Reading mutations in a nanobody against a DUF6948 domain-containing protein

How does a binder cover a surface where acidic and basic side chains lie among greasy ones? It must bury the nonpolar patches while replacing the water that each covered polar group loses. That is the problem this site on a DUF6948 domain-containing protein poses for a nanobody. All structures and outcomes here come from computed predictions, not from measured binding.

Target sequence: MNIDDLTLGQIKQLQSVFAPTINKTHPMLGRRCLIRTYSAGVHIGDVVSIDQDGMGVHLKNALRLWQWKDGGLSLSAVANNGIKGGRLNKTGEIYLTNVIEFIPTTEDAEKTYVKFIED

Starting nanobody: QVQLQESGGGLVQAGGSLRLSCAASGSIERIYQRGWYRQAPGKQRELLASITNTGYATYADSVKDRFTISRDNAKNTVYLQINSLKPEDTAVYYCNSRSVSEYIGELTYWGQGTQVTVSS

Predicted starting complex, target first:
């Protein structure tokens, strides 16, 4: 059987039969996350691709978080609850290569960041 | 595949307001961003606003004080509230969506557009 003889519909059908066990999506792909890196600081952005080892990440609509205010505030609290002070800059599109963790942001947290974005 | 349907356009007097809607159907679970654009005759399509899954919104400088993007996840719909309309806002308004797939990368889908006409 020659693969060149397959229709587009037949190719799609074969993909659905043979690919289901390998169609495992990284849980953070397509989500907006706070990203902690080893040496490139903290970013908040839309995860549009993730390298196979999970350490390389392409972000769009990204903000870099330089400072956040209120003692005892963890990055988990920043992502889930937000900030009461801080400094963020729009970084836009960025590729990070030493990612340690992804923490999805909440809508409530995101509302707090906008007030502290600097040019 | 994602299908987008705009609505809410029409004729409005200058100074008035409209709320545009963009309903999404199909493979919507991979959408990470929704946007609104407009195109006047003879002009290039311009980005007005975008919004991400958790509500981070951006606006073009030209409209940021008059336009507001919002979303209703239960209805898979994004809105554009357009206030203090001017004749210069007359255009076809389009929504789009951007999706990610680990196999294809990013995909962009467009709606058919809705006409907004602002009379003086």
């Amino acid at each position: 059987m020659n693969i060149d003889d397959l229709t587009l519909g037949q190719i799609k059908q074969l993909q659905s039969v043979f690919a289901p066990t390998i169609n495992k999506t990284h849980p953070m792909l397509g989500r907006r996350c706070l990203i902690r890196t080893y040496s490139a600081g903290v970013h908040i952005g839309d995860v549009v691709s993730i390298d196979q080892d999970g350490m390389g990440v392409h972000l769009k609509n990204a903000l870099r978080l330089w400072q956040w205010k209120d003692g005892g505030l963890s990055l988990s609290a920043v992502a889930n609850n937000g900030i009461k002070g801080g400094r963020l800059n729009k970084t836009g599109e960025i590729y990070l290569t030493n990612v340690i963790e992804f923490i999805p942001t909440t809508e409530d947290a995101e509302k707090t960041y906008v007030k502290f974005i600097e040019d | 595949q994602v299908q987008l349907q705009e609505s809410g356009g029409g004729l409005v007097q200058a100074g008035g307001s409209l709320r545009l809607s963009c309903a999404a159907s199909g493979s919507i679970e991979r959408i990470y961003q929704r946007g609104w654009y407009r195109q006047a005759p003879g002009k290039q399509r311009e980005l007005l606003a975008s919004i991400t899954n958790t509500g981070y919104a951006t606006y073009a400088d030209s409209v940021k004080d008059r336009f507001t993007i919002s979303r209703d996840n239960a209805k898979n719909t994004v809105y554009l509230q357009i206030n203090s309309l001017k004749p210069e806002d007359t255009a076809v308004y389009y929504c789009n969506s951007r999706s990610v797939s680990e196999y294809i990368g990013e995909l962009t889908y467009w709606g058919q557009g809705t006409q907004v006409t602002v009379s003086s």

Numbering is sequential along each chain, rather than by an antibody scheme. Mutations are always in the binder, whose variable loops are CDR1, CDR2 and CDR3. Each mutant is built on and compared with the reference, the best design so far, initially the starting nanobody.

Problem. Is Q33S predicted to weaken or strengthen the association with the target?

Solution. It weakens it greatly in the prediction. The binder's Q33, in CDR1, hydrogen bonds to target N61, and the mutant cannot be placed reliably on the target. Serine is also polar, but is probably too short to make that bond.

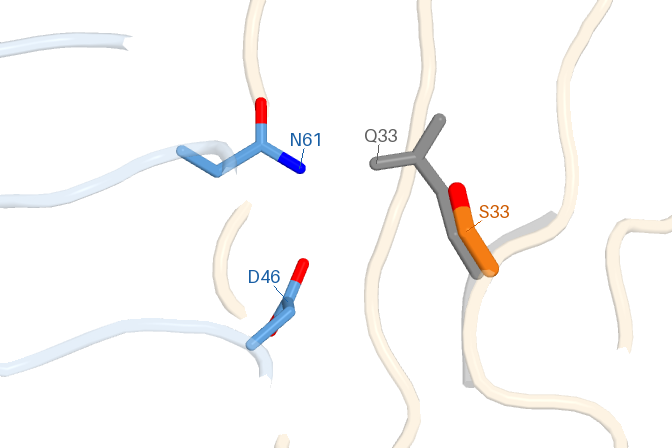
Q33S beside target D46 and N61, with the old side chain gray, the new one orange and target residues blue. In every panel, a dashed line is a polar contact in that particular model; the discussion ignores those that don't recur across predictions.

Problem. Is the binder expected to bind better with T54Y?

Solution. No, it is expected to bind far worse. T54, in CDR2, only grazes target R32, T105, T106, E107 and E110. The mutant's position is uncertain, but a tyrosine ring may be too bulky here. Light contact need not mean spare room.

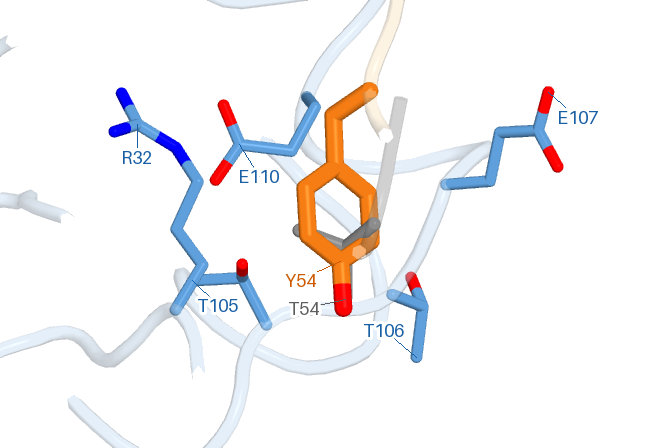
T54Y with target R32, T105, E107 and E110.

Problem. Predict the effect of Q33E+E102D+Y103F+E106D on complex formation.

Solution. Complex formation is predicted to be disfavoured, with no dependable binding mode. In the reference, Q33 bonds to target N61. In CDR3, E102 rests against target T25, Y103 brushes target I22, and E106 forms a salt bridge with target K60. Aspartates keep the charge but have less reach, which may matter, although no single mutation can be blamed.

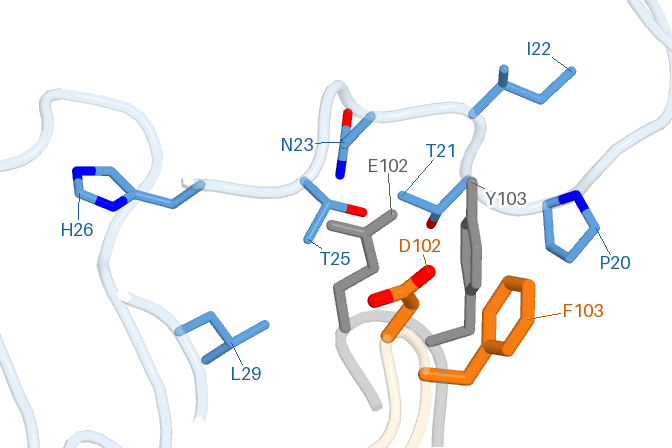
E102D and Y103F near target I22, T25 and L29.

Problem. How does T52I+Y56H+Y103F+E106D look for predicted binding?

Solution. Very poor: predicted binding deteriorates sharply. The CDR2 residue T52 lies against target R32, D46 and N61, and nearby Y56 against target R32, N61 and L63. The mutant has no trustworthy placement. Isoleucine removes a hydroxyl in polar surroundings and histidine offers a smaller ring, but their effects are confounded with the CDR3 mutations.

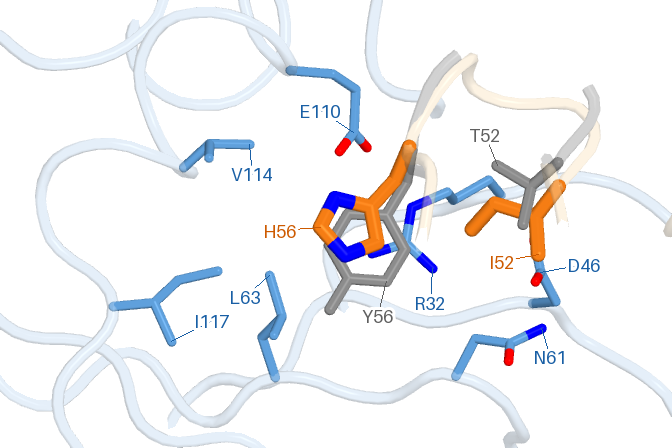
Y56H and T52I overlaid on the earlier design's pose, with target R32, D46, N61 and L63.

Problem. Should T52S+T54S+Y56N+R98K weaken or strengthen the modelled association?

Solution. It weakens the modelled association severely, leaving the binder's location unresolved. The CDR2 side chains all shrink, perhaps giving up surface around target R32. In CDR3, R98 sits near the like charge of target K60, and lysine would not relieve that repulsion. The individual contributions are unknown.

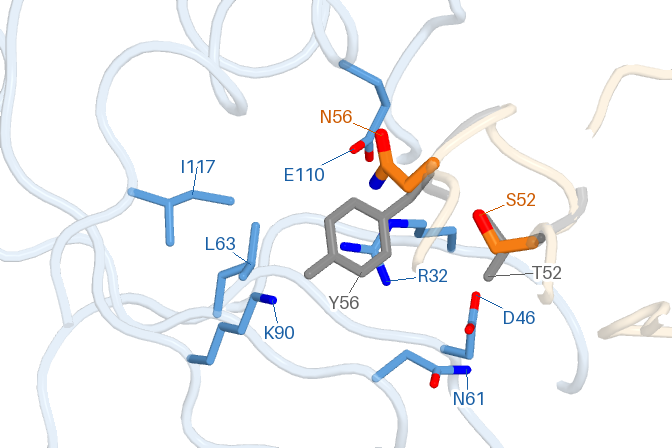
Y56N and T52S superimposed on the earlier design's pose, near target R32, N61 and L63.

Problem. Does Y32P give better predicted binding?

Solution. No, predicted binding is much worse. The binder's Y32, in CDR1, covers target G30, D46 and V48, and with proline no convincing complex emerges. Proline lacks the broad aromatic face and restricts the backbone, so either lost packing or a distorted loop could be responsible.

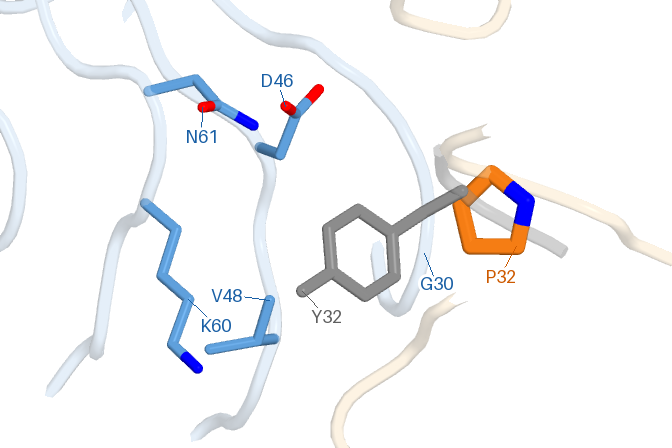
Y32P laid over the earlier design's pose, with target G30, D46 and V48.

Problem. What outcome would you predict for complex formation with Y56V?

Solution. Complex formation is predicted to be strongly disfavoured. Valine's contacts cannot be established, but it probably fails to span target R32, N61 and L63 as tyrosine does. An aromatic ring can lie against both arginine and leucine, so being hydrophobic seems insufficient here.

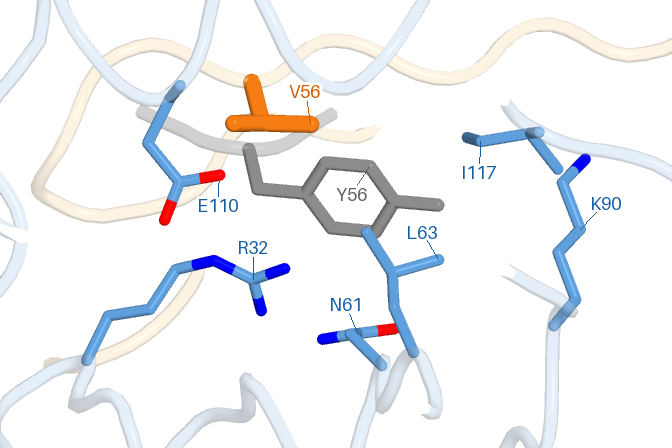
Y56V with target R32, N61 and L63.

Problem. What is the predicted outlook for binding with E106N?

Solution. Poor: predicted binding falls steeply, and the mutant finds no well-defined position. E106 leans on target V48 and K60 and pairs with the lysine's charge. Neutral, shorter asparagine cannot form that salt bridge, which suggests that charge, reach or both matter.

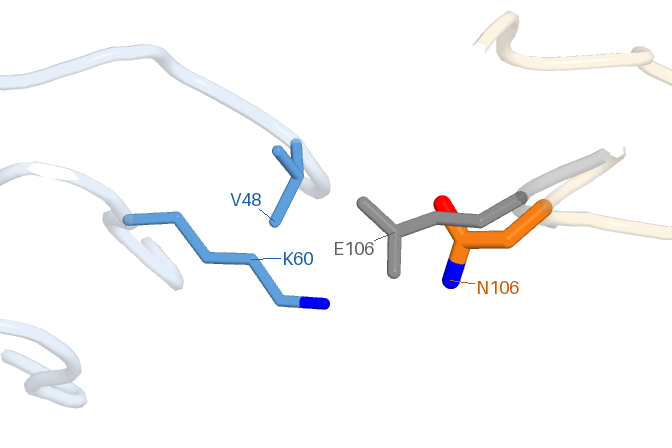
E106N set onto the earlier design's pose, beside target V48 and K60.

Problem. Does Q33E weaken or strengthen the computed association?

Solution. It strengthens the computed association, and this mutant becomes the reference. Glutamate has glutamine's reach and keeps the hydrogen bond to target N61, while the binder's E102 gains one to target T25. The new charge lies close to target D46, which would ordinarily be a cost, so the local contacts do not fully explain the gain. The earlier setback with Q33E+E102D+Y103F+E106D evidently involves the accompanying mutations.

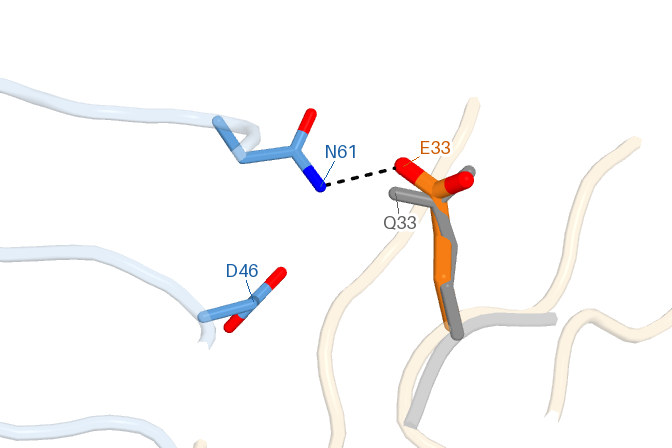
Q33E with target D46 and N61.

Problem. Is binding predicted to be better with Y32S+T54S+V100F+E102H?

Solution. No, it is predicted to be far worse. The binder loses its Y32 ring and the E102 carboxylate, from a residue that bonds to target T25. V100, which nestles against target L29 and V48 from CDR3, becomes much larger. Lost contact and crowding are both plausible, but an unreliable model of a combined mutant cannot distinguish them.

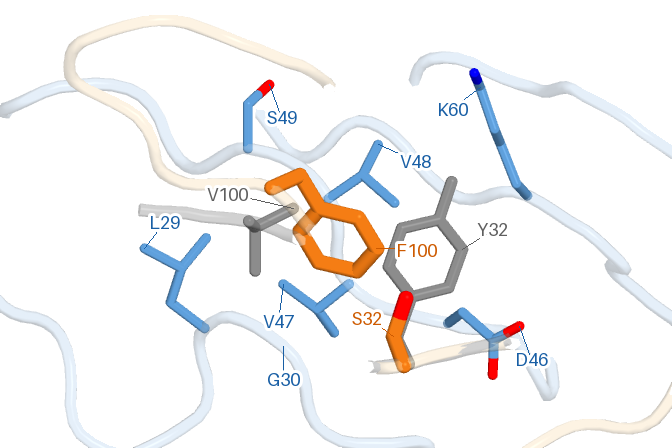
V100F and Y32S overlaid on the earlier design's pose, near target L29, G30, D46 and V48.

Problem. Predict how R30K+E102G+Y103V+E106R affects complex formation.

Solution. Complex formation is predicted to be heavily disfavoured, and no clear arrangement is found. The binder's R30, in CDR1, and Y103 only skim the target. Glycine removes the side chain at 102, beside target T25, and arginine at 106 would offer a positive charge to target K60. That reversal is a likely contributor, though it is not tested alone.

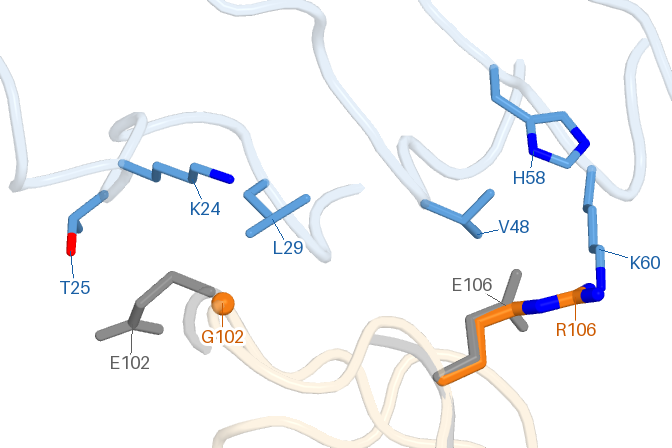
E106R and E102G placed on the earlier design's pose, with target T25, V48 and K60.

Problem. How does E33R look for modelled binding?

Solution. Poor, with a large loss of modelled binding. E33 bonds to target N61 close to target D46, so arginine might seem to offer a salt bridge, yet the mutant cannot be positioned with confidence. With serine also faring badly, the inference is that this position needs the size and shape shared by glutamine and glutamate.

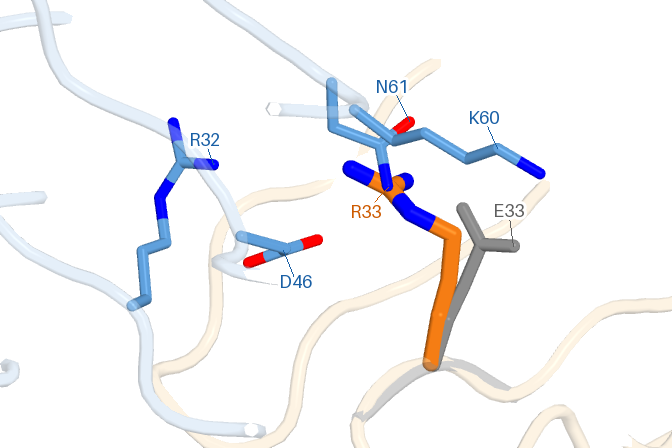
E33R superimposed on the earlier design's pose, among target R32, D46, K60 and N61.

Problem. Is Y32I+E33Q+E102D+Y103R expected to weaken or strengthen the association?

Solution. It is expected to weaken it greatly, and the new contacts are undetermined. E33Q undoes the earlier gain, isoleucine replaces the ring lying over target G30, D46 and V48, and aspartate may fall short of target T25. Y103R adds charge near target I22 and N23. Any of these could contribute.

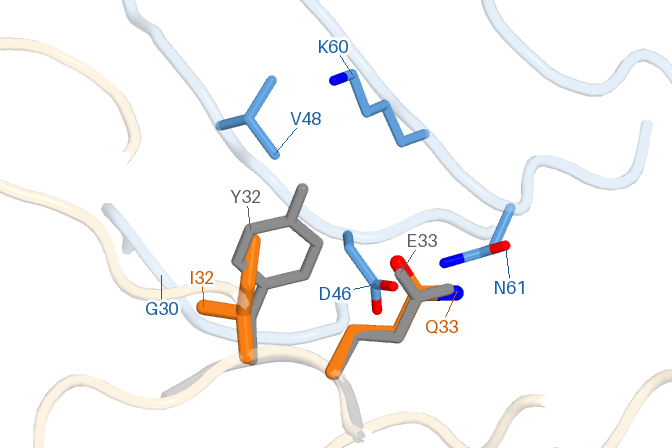
Y32I and E33Q laid over the earlier design's pose, with target G30, D46, V48 and N61.

Problem. Does the model bind better with S50N+N53V+Y56S+S101Q?

Solution. No, modelled binding is much worse, with no settled orientation. N53, in CDR2, hydrogen bonds to the backbone of target G30, which valine's side chain cannot do. Serine at 56 removes the ring, echoing Y56V, while the binder's S50 and S101 have only marginal contacts to lose. The damage cannot be apportioned.

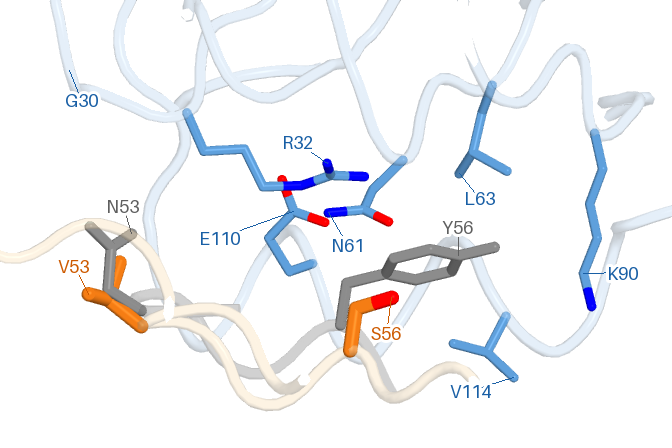
Y56S and N53V near target G30, R32, N61 and L63.

Problem. Predict the outcome of T52S+T58K+I104L+T108D for complex formation.

Solution. Complex formation is predicted to be favoured, and this mutant is carried forward as the reference, retaining Q33E. In CDR2, T58 has no consistent target contact, whereas the longer K58 lies against target N61 and hydrogen bonds to it. S52 touches target R32 and D46 more lightly than threonine does. The CDR3 positions 104 and 108 make no lasting contact before or after.

Elsewhere, the binder's T54 settles against target T105, E102 meets target L29, and E33 is no longer close to the like charge of target D46. The lysine's bond and a small repositioning are plausible reasons for the gain, but no mutation is isolated.

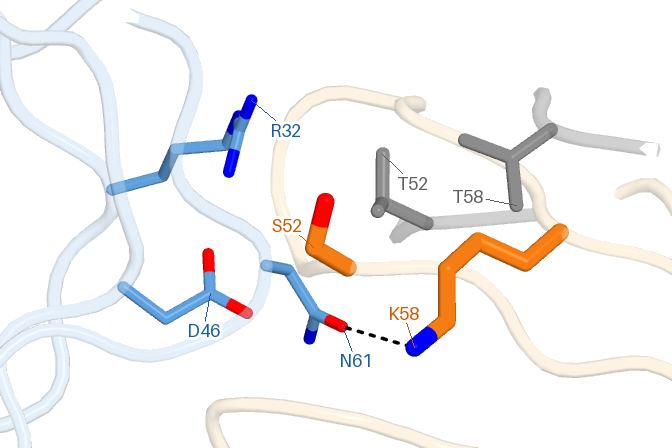
T52S and T58K with target R32, D46 and N61.

Problem. How does T54P look for computed binding?

Solution. Poor: computed binding drops sharply. In the current reference, T54 hydrogen bonds to target T105 and E110. Proline has neither a hydroxyl nor a backbone NH to donate, and this mutant has no reliable placement. Together with T54Y, this suggests a need for a small polar residue.

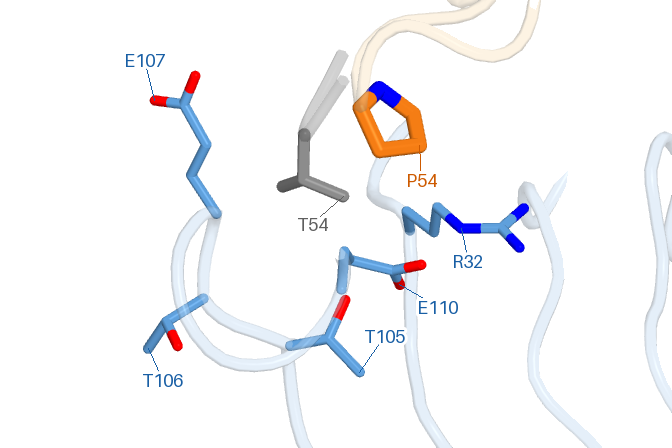
T54P with target T105, E107 and E110.

Problem. Does S52W weaken or strengthen the predicted association?

Solution. It weakens the predicted association markedly, leaving the geometry in doubt. S52 makes only glancing contact with target R32 and D46. Since both threonine and serine are accommodated, the likeliest reading is a tight, polar space that cannot hold an indole ring.

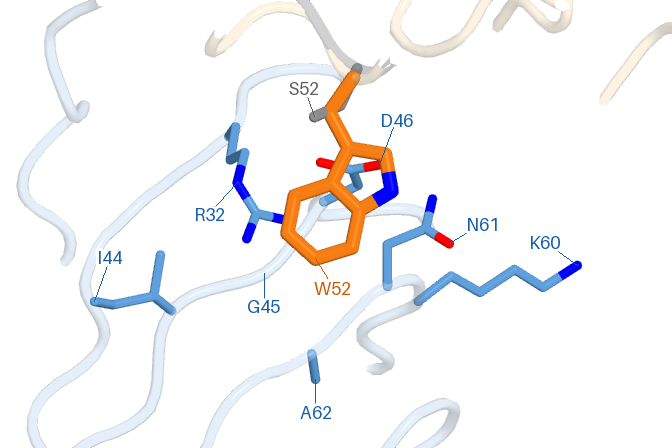
S52W overlaid on the earlier design's pose, near target R32, D46 and N61.

Problem. Is the binder predicted to bind better with R30Y+E33Y+S52M+E106W?

Solution. No, it is predicted to bind far worse, and no credible complex forms. In the reference, the binder's R30 bonds to the backbone of target L29, E33 bonds to target N61, and E106 pairs with target K60. Replacing these and S52 with bulky, uncharged residues probably sacrifices polar partnerships and adds crowding, in unknown proportions.

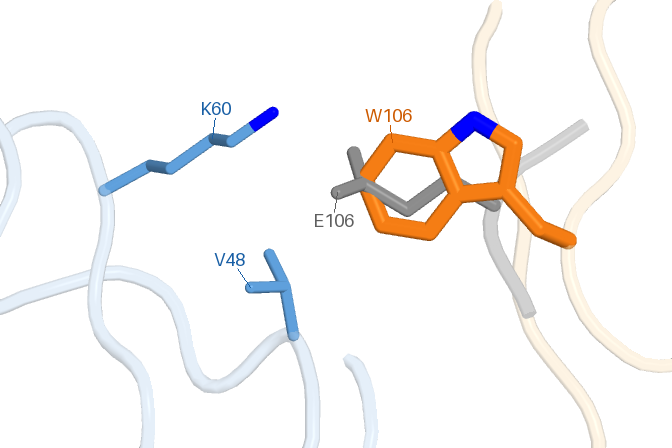
E106W set onto the earlier design's pose, beside target V48 and K60.

The best design overall is the starting nanobody with Q33E+T52S+T58K+I104L+T108D. Its predicted binding is far better than at the start, although confidence in the modelled interface is only moderate.

Final nanobody: QVQLQESGGGLVQAGGSLRLSCAASGSIERIYERGWYRQAPGKQRELLASISNTGYAKYADSVKDRFTISRDNAKNTVYLQINSLKPEDTAVYYCNSRSVSEYLGELDYWGQGTQVTVSS

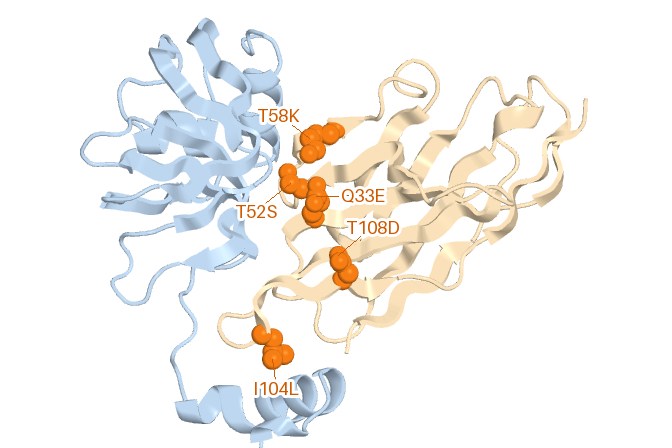
The whole final complex, with the target pale blue, the binder pale orange and side chains that differ from the start as orange spheres.

What does this target want from a binder? The predictions favour tyrosine at binder position 32, over target G30, D46 and V48, and at 56, against target R32, N61 and L63. They favour glutamate at 33 to bond with target N61 and at 106 to pair with target K60. Position 54 suits threonine, which bonds to target T105 and E110, and position 52 suits a small hydroxyl side chain. Single mutations support each of these preferences.

Other features of the best model are not tested individually. The binder's K58 bonds to target N61, V100 supplies a compact hydrophobe for target L29 and V48, and framework N73 bonds to target E107. The binder's R30, N53 and E102 hydrogen bond to the target's backbone, while R98 remains near the like charge of target K60.

The predictions argue against bulk at binder positions 52 and 54, proline at 32 or 54, shrinking the ring at 56, a much shorter or longer side chain at 33, and giving up the glutamate at 106. They favour polar groups of the right reach around an intact pair of tyrosines.